# Minibinder design against a DUF985 domain-containing protein

The site on this target, a DUF985 domain-containing protein from Microbacteriaceae, posed a mixed chemical problem. Its strands and loops presented hydrophobic side chains next to acidic residues and exposed backbone groups, and polar groups like these are costly to strip of water unless they get new partners. Every structure and binding effect described here was a computational prediction, not a measurement.

Target sequence: MSSDTPPAVPPSASPDTPPVPGQVARRTVSGEVIEWLDVPARAEALGLEPHPEGGWYRRTWTSPITVPFGDSTRPGATLIHFLLPPGEASAWHRVESDEIWLWHGPDPLVLELGGHGESPVSPSDDESTQEQPDVFRILLGGGAGTLLGEAAQGLIPGGVWQRTLPSDGETLVSCVVSPGFSFDDFTLAE

Starting binder: MTLLEQKIKSYKKHPNNDESLRWIITVLVYNFGLDFDPKKADSMTTKELQAVVEKLIAEAEAL

Backbone model:
């Protein structure tokens, strides 16, 4: 959270002072620092910033058409670049609108759908303890239309918990949210 | 395992669980572009849900 007061000696772990020059903060939706990060080369090239869920993003387009959304309105759709560098993942989260993940590579990415409940369901191989809907996985990758079982697109219904699995690879996607994204509807799992 | 194979496995694992059946329906419709309104599943009986799941799996297999 930025301050309007004159500069003072920042405390250790100041929200506005990186421990290493050039690092940027990943923040919660409310602005609290989660972590300090070196900027990946592709994030710098695309002008991306850390997302509260993980990864790096920038809004690239907002539809000029508006649609009803409950008692309010939203853009018809919004579009972002979304980069997952090696070792990063999108944490369990949900949004109220439908979301489309469009894979751009270079590496595959596992997208998990964790159901409509109050919390995301966990994957389980133990049939004797399975009492929840299954977690489903979409492998996003360059083998769409081949026998690899990869898809170029992954579609998440509104209100469904979603995450990615971390990998050693780098993946760029586009994410379309329709009706358009707002942090008012964004929920991270605890 | 492909998304379709996962849905077939899930259906075989939980064939009488209405919530699981509705979940399968929603994911199939969204990710295969199938012509079914998932909200109609909210009012269906277990037998009706099973029939829809089987139909949607067959449609997805044909793509």
């Amino acid at each position: 959270m930025s301050s309007d007061t004159p500069p003072a000696v920042p405390p250790s772990a100041s929200p506005d002072t990186p421990p290493v020059p050039g690092q940027v903060a990943r923040r919660t939706v409310s602005g609290e620092v989660i972590e300090w990060l070196d900027v990946p080369a592709r994030a710098e090239a695309l002008g991306l910033e850390p997302h509260p869920e993980g990864g790096w993003y920038r809004r690239t387009w907002t539809s000029p058409i508006t649609v009803p959304f409950g008692d309010s309105t939203r853009p018809g759709a919004t579009l972002i670049h979304f980069l997952l560098p090696p070792g990063e993942a999108s944490a369990w989260h949900r949004v109220e609108s439908d979301e489309i993940w469009l894979w751009h590579g270079p590496d595959p990415l596992v997208l998990e759908l964790g159901g409509h409940g109050e919390s995301p369901v966990s994957p389980s191989d133990d049939e004797s303890t399975q009492e929840q809907p299954d977690v489903f996985r979409i492998l996003l990758g360059g083998g769409a239309g081949t026998l690899l079982g990869e898809a170029a697109q992954g579609l998440i219904p509104g209100g469904v918990w979603q995450r990615t699995l971390p990998s050693d690879g780098e993946t760029l996607v586009s994410c379309v949210v329709s009706p358009g994204f707002s942090f008012d509807d964004f929920t991270l799992a605890e | 395992m492909t998304l379709l194979e996962q849905k077939i496995k899930s259906y075989k694992k939980h064939p009488n669980n209405d919530e699981s059946l509705r979940w399968i329906i929603t994911v199939l419709v969204y990710n295969f572009g199938l012509d079914f309104d998932p909200k109609k599943a909210d009012s269906m009986t277990t037998k009706e849900l099973q029939a829809v799941v089987e139909k949607l799996i067959a449609e997805a297999e044909a793509l």

The starting binder met the target mainly through two helices. From helix 1, Leu3 lay against target Ile138, Gln6 against Arg137, and Lys7 against Phe136, while Ser10 and Lys13 made polar contacts with target Asp134. From helix 2, Trp23 covered a patch formed by target Leu113, Gly115, Pro133, Phe136 and Val160. Binder Tyr30 hydrogen-bonded to target Asp98, and binder Asn31 to the backbone of target Leu155. Edits always refer to the binder, and each variant was built on and compared with the best design so far, called the working design.

1. Trp23Phe + Thr26Glu + Thr45Ser was computed to be strongly favorable. In helix 2, Phe23 covered the same target patch as the tryptophan and also reached Gly114, though it gave up a hydrogen bond to the Asp134 backbone. Glu26 kept the threonine's contact with target Pro157 and added packing and a hydrogen bond to His116, a natural partner for a carboxylate. Loop position 45 had no lasting target contact before or after, and binder Val27 lost its contact with target Phe136. The His116 bond was a plausible source of the gain, but this variant could not separate the edits. All three entered the working design.

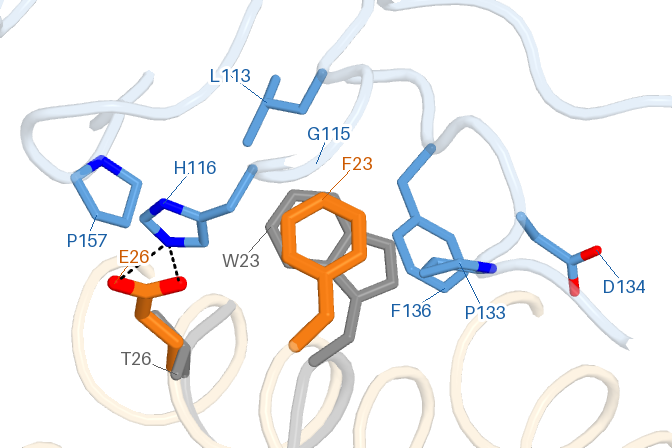
Trp23Phe + Thr26Glu, with old side chains in gray, new ones in orange, and target residues including Leu113, His116, Phe136 and Pro157 in blue. The close-ups each come from a single predicted structure, whose polar contacts are dashed; the description keeps to bonds found in a majority of the models.

2. Phe23Ile + Tyr30Lys + Asn31Ser was predicted to bind much more weakly. Ile23 touched only target Pro133 and Asp134, leaving most of the hydrophobic patch. Lys30 replaced the tyrosine's hydrogen bond to target Asp98 with a salt bridge but lost Ile156 and Pro157, and the shorter Ser31 no longer bonded to the target Leu155 backbone. The binder shifted, rearranging the helix 1 contacts too. Lost packing along helix 2 probably outweighed the new charge pair, though no single edit could be blamed. None was kept.

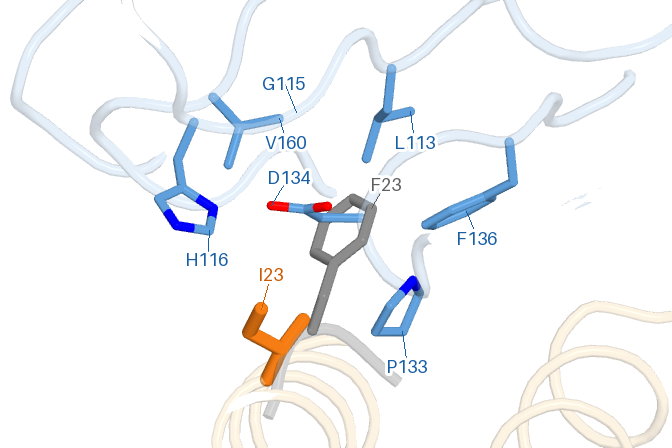
Phe23Ile beside target Leu113, Pro133, Asp134, Phe136 and Val160.

3. Pro15Lys was predicted to be helpful and was carried forward. Neither residue at this position, in the loop between helices 1 and 2, held a steady contact with the target, but binder Glu19 now packed against target Pro133. Removing the proline may have let the loop settle differently, or a positive charge may have suited the acidic target. The contacts did not settle the cause.

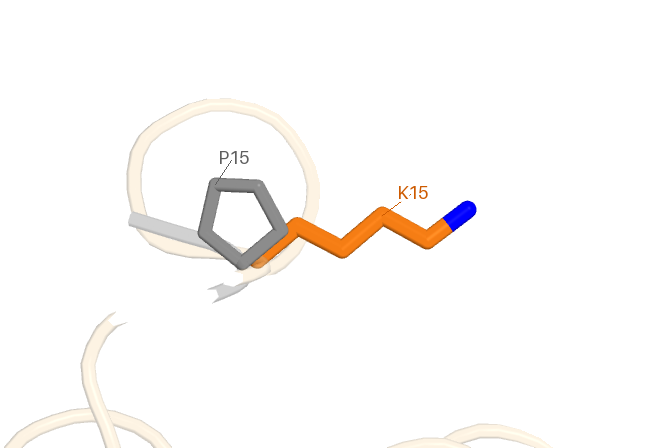
Pro15Lys, with no target residue near enough to be drawn.

4. Glu19Asp + Ile24Val + Glu26Arg was computed to be very unfavorable and was discarded. In the working design, these helix 2 residues met target Pro133, Phe136 and the His116/Pro157 pair, respectively. The variant could not be placed reliably on the target, so its new contacts were unknown. Shortening two side chains and reversing the charge next to target His116 could each have contributed.

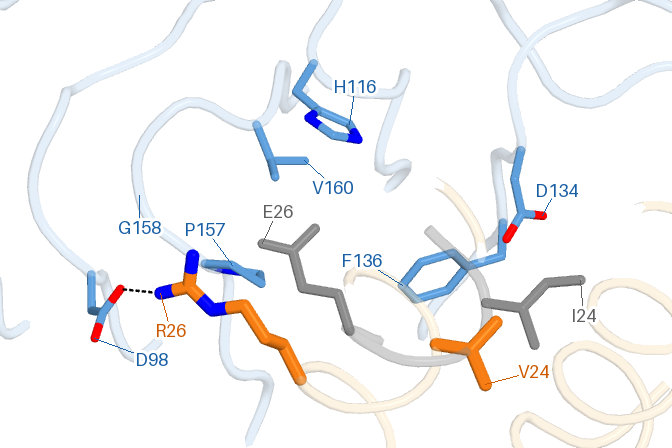
Glu26Arg + Ile24Val with target Asp98, His116, Phe136 and Pro157.

5. Asn31Gln was predicted to be harmless but brought no gain, so Asn31 stayed. On helix 2, the asparagine had packed against target Leu155 and hydrogen-bonded to its backbone. The longer glutamine kept that bond and added one to the backbone of target Gln153, but lost the packing. The two changes may have roughly cancelled.

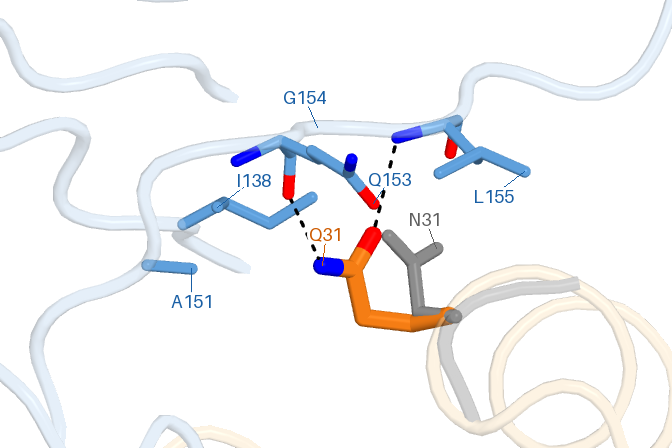
Asn31Gln next to target Gln153, Gly154 and Leu155.

6. With Glu19Tyr, the binder was predicted to bind far more weakly. The glutamate on helix 2 had rested against target Pro133, whereas the tyrosine lay on target Phe136. That exchange alone did not explain so large a loss, although a bulky ring may have disturbed how the helix sat. The working design kept Glu19.

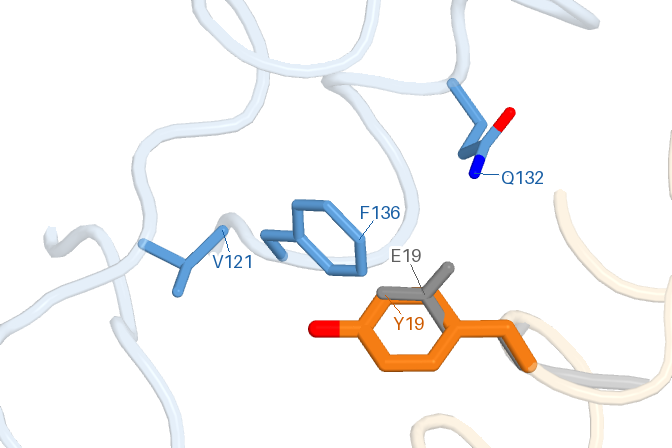
Glu19Tyr with target Val121, Gln132 and Phe136, the old binder overlaid on the new pose.

7. Glu26Thr, a return to the starting residue, was computed to be unfavorable. Threonine still touched target Pro157 but lost both the packing and the hydrogen bond with His116, presumably because it was too short. New contacts from binder Thr2 to target Leu148 and from binder Ser20 to target Pro133 did not make up for it. This single edit supported a contribution from Glu26 in variant 1, and the glutamate was retained.

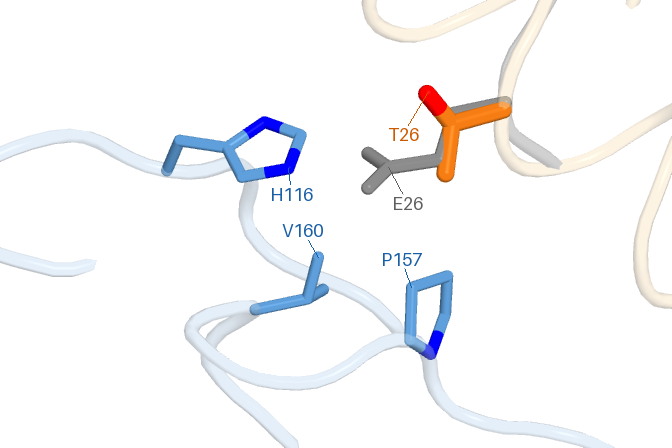
Glu26Thr near target His116, Pro157 and Val160.

8. Ser10Thr + Phe23Gly + Ile24Val was predicted to be severely harmful and was dropped. All three original residues had touched target Phe136, and Ser10 on helix 1 had also hydrogen-bonded to target Asp134. No dependable bound arrangement emerged for the variant. Glycine removed the ring from the hydrophobic patch and tends to destabilize helices, which made it a likely suspect, but its effect was not isolated.

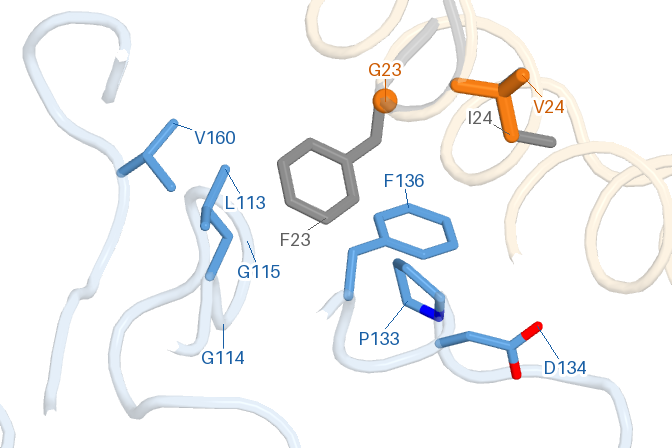
Phe23Gly + Ile24Val, overlaid on the earlier design's pose, with target Leu113, Gly115, Phe136 and Val160.

9. The Phe23Tyr variant was predicted to bind more weakly. Tyrosine formed hydrogen bonds to the backbone of target Leu113 and Gly115 and touched Pro133, but lost the phenylalanine's packing on Leu113. Binder Glu19 and Ile24 also came away from target Pro133 and Phe136, respectively. The new bonds apparently did not repay the cost of desolvating and fitting in the hydroxyl, and Phe23 remained.

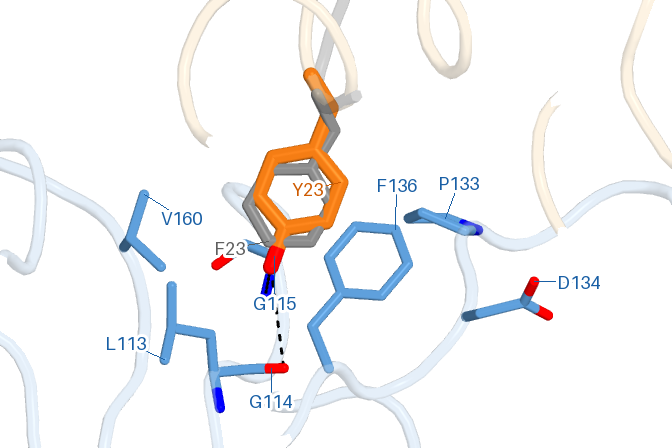
Phe23Tyr among target Leu113, Gly115, Pro133, Phe136 and Val160.

10. Phe23Trp was computed to be about neutral and was not adopted. Tryptophan kept the contacts with target Leu113, Gly115, Phe136 and Val160, touched His116, and regained its hydrogen bond to the Asp134 backbone. The patch seemed to accept either ring, which suggested that Trp23Phe had not been the main source of the gain in variant 1.

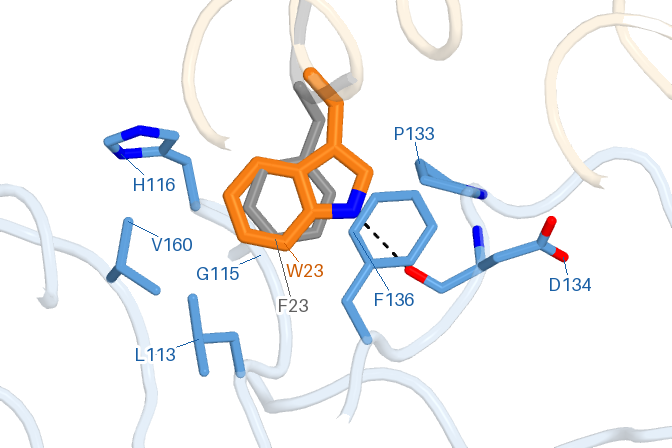
Phe23Trp with target Leu113, His116, Asp134, Phe136 and Val160.

11. Leu3Lys was predicted to be very harmful. Near the start of helix 1, leucine had packed against target Ile138, whereas lysine found no stable partner. Binder Leu4 and Phe32 picked up target Leu148, but binder Lys13 and His14 lost their bonds to target Asp134, and Glu19 left target Pro133. Putting a charge in place of this hydrophobic contact appeared to unsettle the wider interface, so Leu3 was kept.

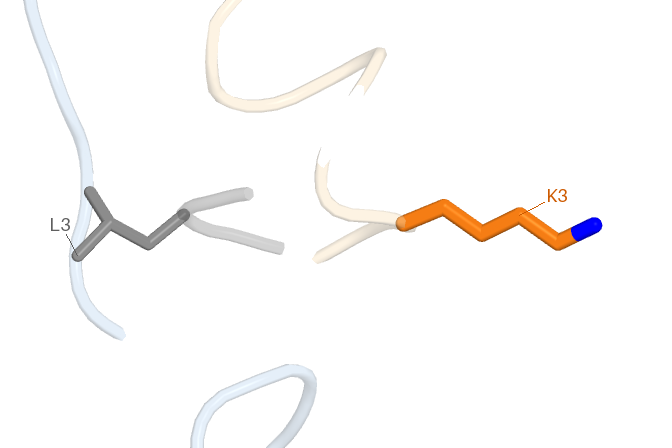
Leu3Lys, with the old binder overlaid on the new pose and no target residue close enough to be drawn.

12. Glu19Asp + Phe23Trp + Glu26Thr was computed to be highly unfavorable and was set aside. Trp23 still covered the hydrophobic patch, but Asp19 lost the contact with target Pro133 and Thr26 lost target His116. Singly, Phe23Trp had been neutral and Glu26Thr less damaging than this. The extra loss therefore pointed to the shorter Asp19 or to an interaction among the edits.

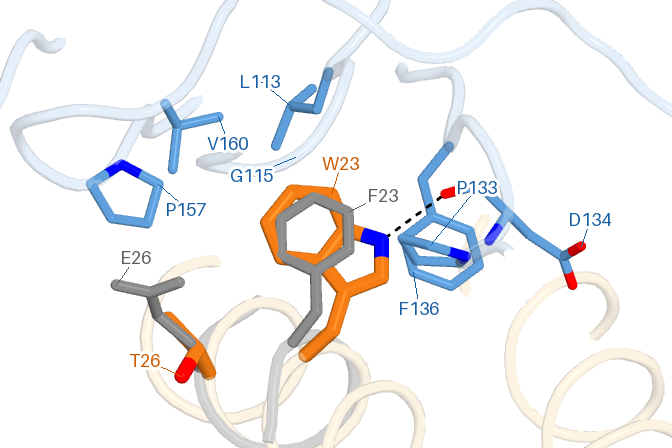
Phe23Trp + Glu26Thr beside target Leu113, Pro133, Phe136 and Pro157.

13. Lys13Asn was predicted to be harmful. At the end of helix 1, lysine had formed a salt bridge with target Asp134 and packed against Gln130, while the short, neutral asparagine only grazed target Glu131. Binder Asn17 also lost its hydrogen bond to the target Glu131 backbone, and Glu19 its contact with target Pro133. Both reach and charge probably mattered, and Lys13 stayed.

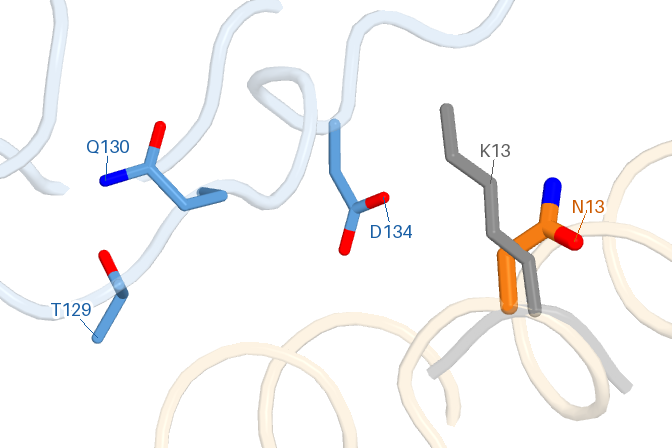
Lys13Asn near target Thr129, Gln130 and Asp134.

14. The Lys7Ala variant was predicted to bind much more tightly and became the working design. The lysine on helix 1 had lain against target Phe136. Alanine hardly reached that ring, but binder Leu3 and Gln6 now packed against it, while binder Val27 lost contact with target Leu113. Removing a flexible, charged side chain from a hydrophobic spot may have let the helix seat better.

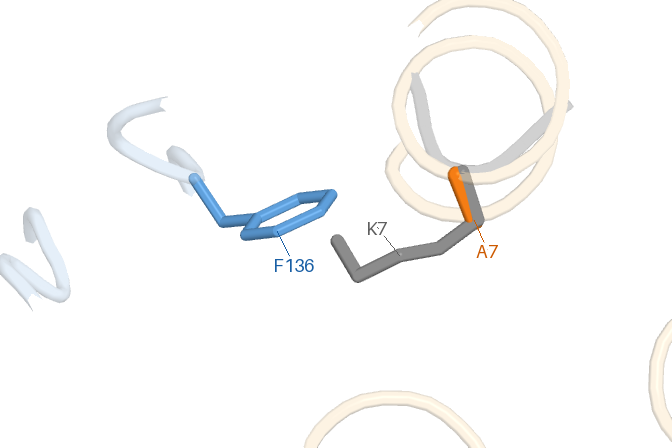
Lys7Ala next to target Phe136.

15. Ala7Phe left predicted binding essentially unchanged, and Ala7 was retained. Phe7 packed on target Phe136 and binder Val27 regained target Leu113, but binder Leu3 lost Phe136. Since a large nonpolar residue did about as well as a small one, the gain in variant 14 probably reflected removal of the lysine more than a need for small size.

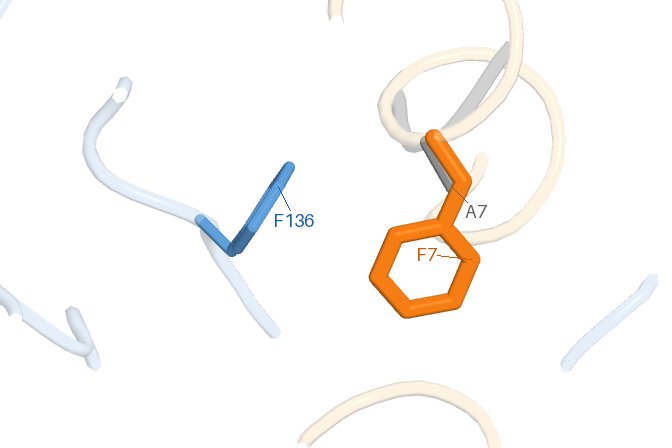
Ala7Phe next to target Phe136.

The best design overall was variant 14, which carried Lys7Ala + Pro15Lys + Trp23Phe + Thr26Glu + Thr45Ser. It was predicted to bind far more tightly than the starting binder, and its interface was modelled with confidence.

Final binder: MTLLEQAIKSYKKHKNNDESLRFIIEVLVYNFGLDFDPKKADSMSTKELQAVVEKLIAEAEAL

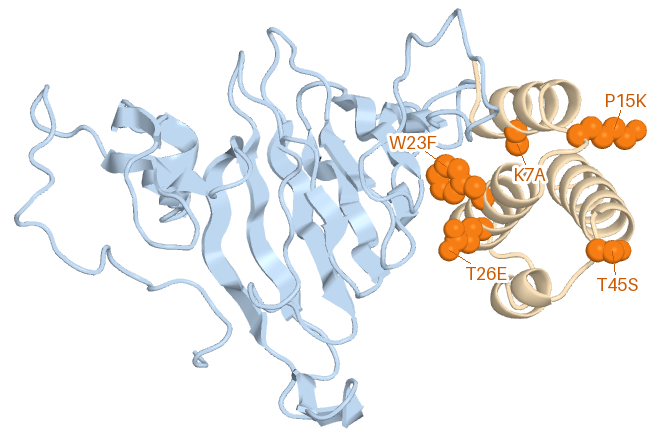
The whole final complex, with the target in pale blue, the binder in pale orange, and side chains that differ from the start as orange spheres.

The predictions favored a binder that surrounded target Phe136 with nonpolar packing and made polar contacts around the rim. On helix 1, that meant hydrophobic Leu3 against target Ile138, alanine or phenylalanine at position 7, and a long, positive Lys13 reaching target Asp134. On helix 2, it meant Glu19 by target Pro133, phenylalanine or tryptophan at position 23 over the target Leu113 patch, and Glu26 bonding to target His116. Either asparagine or glutamine at position 31 served for the target Leu155 backbone, and lysine was preferred to proline at loop position 15. Binder Ser10, Ile24 and Tyr30 also sat in the interface, but were changed only in combinations, so their individual needs remained uncertain.

The predictions disfavored lysine at binder positions 3 and 7, tyrosine at 19 and 23, asparagine at 13, threonine at 26, and the combinations that removed the aromatic ring at 23. Extra hydrogen bonds gave no predicted benefit where they came at the expense of packing.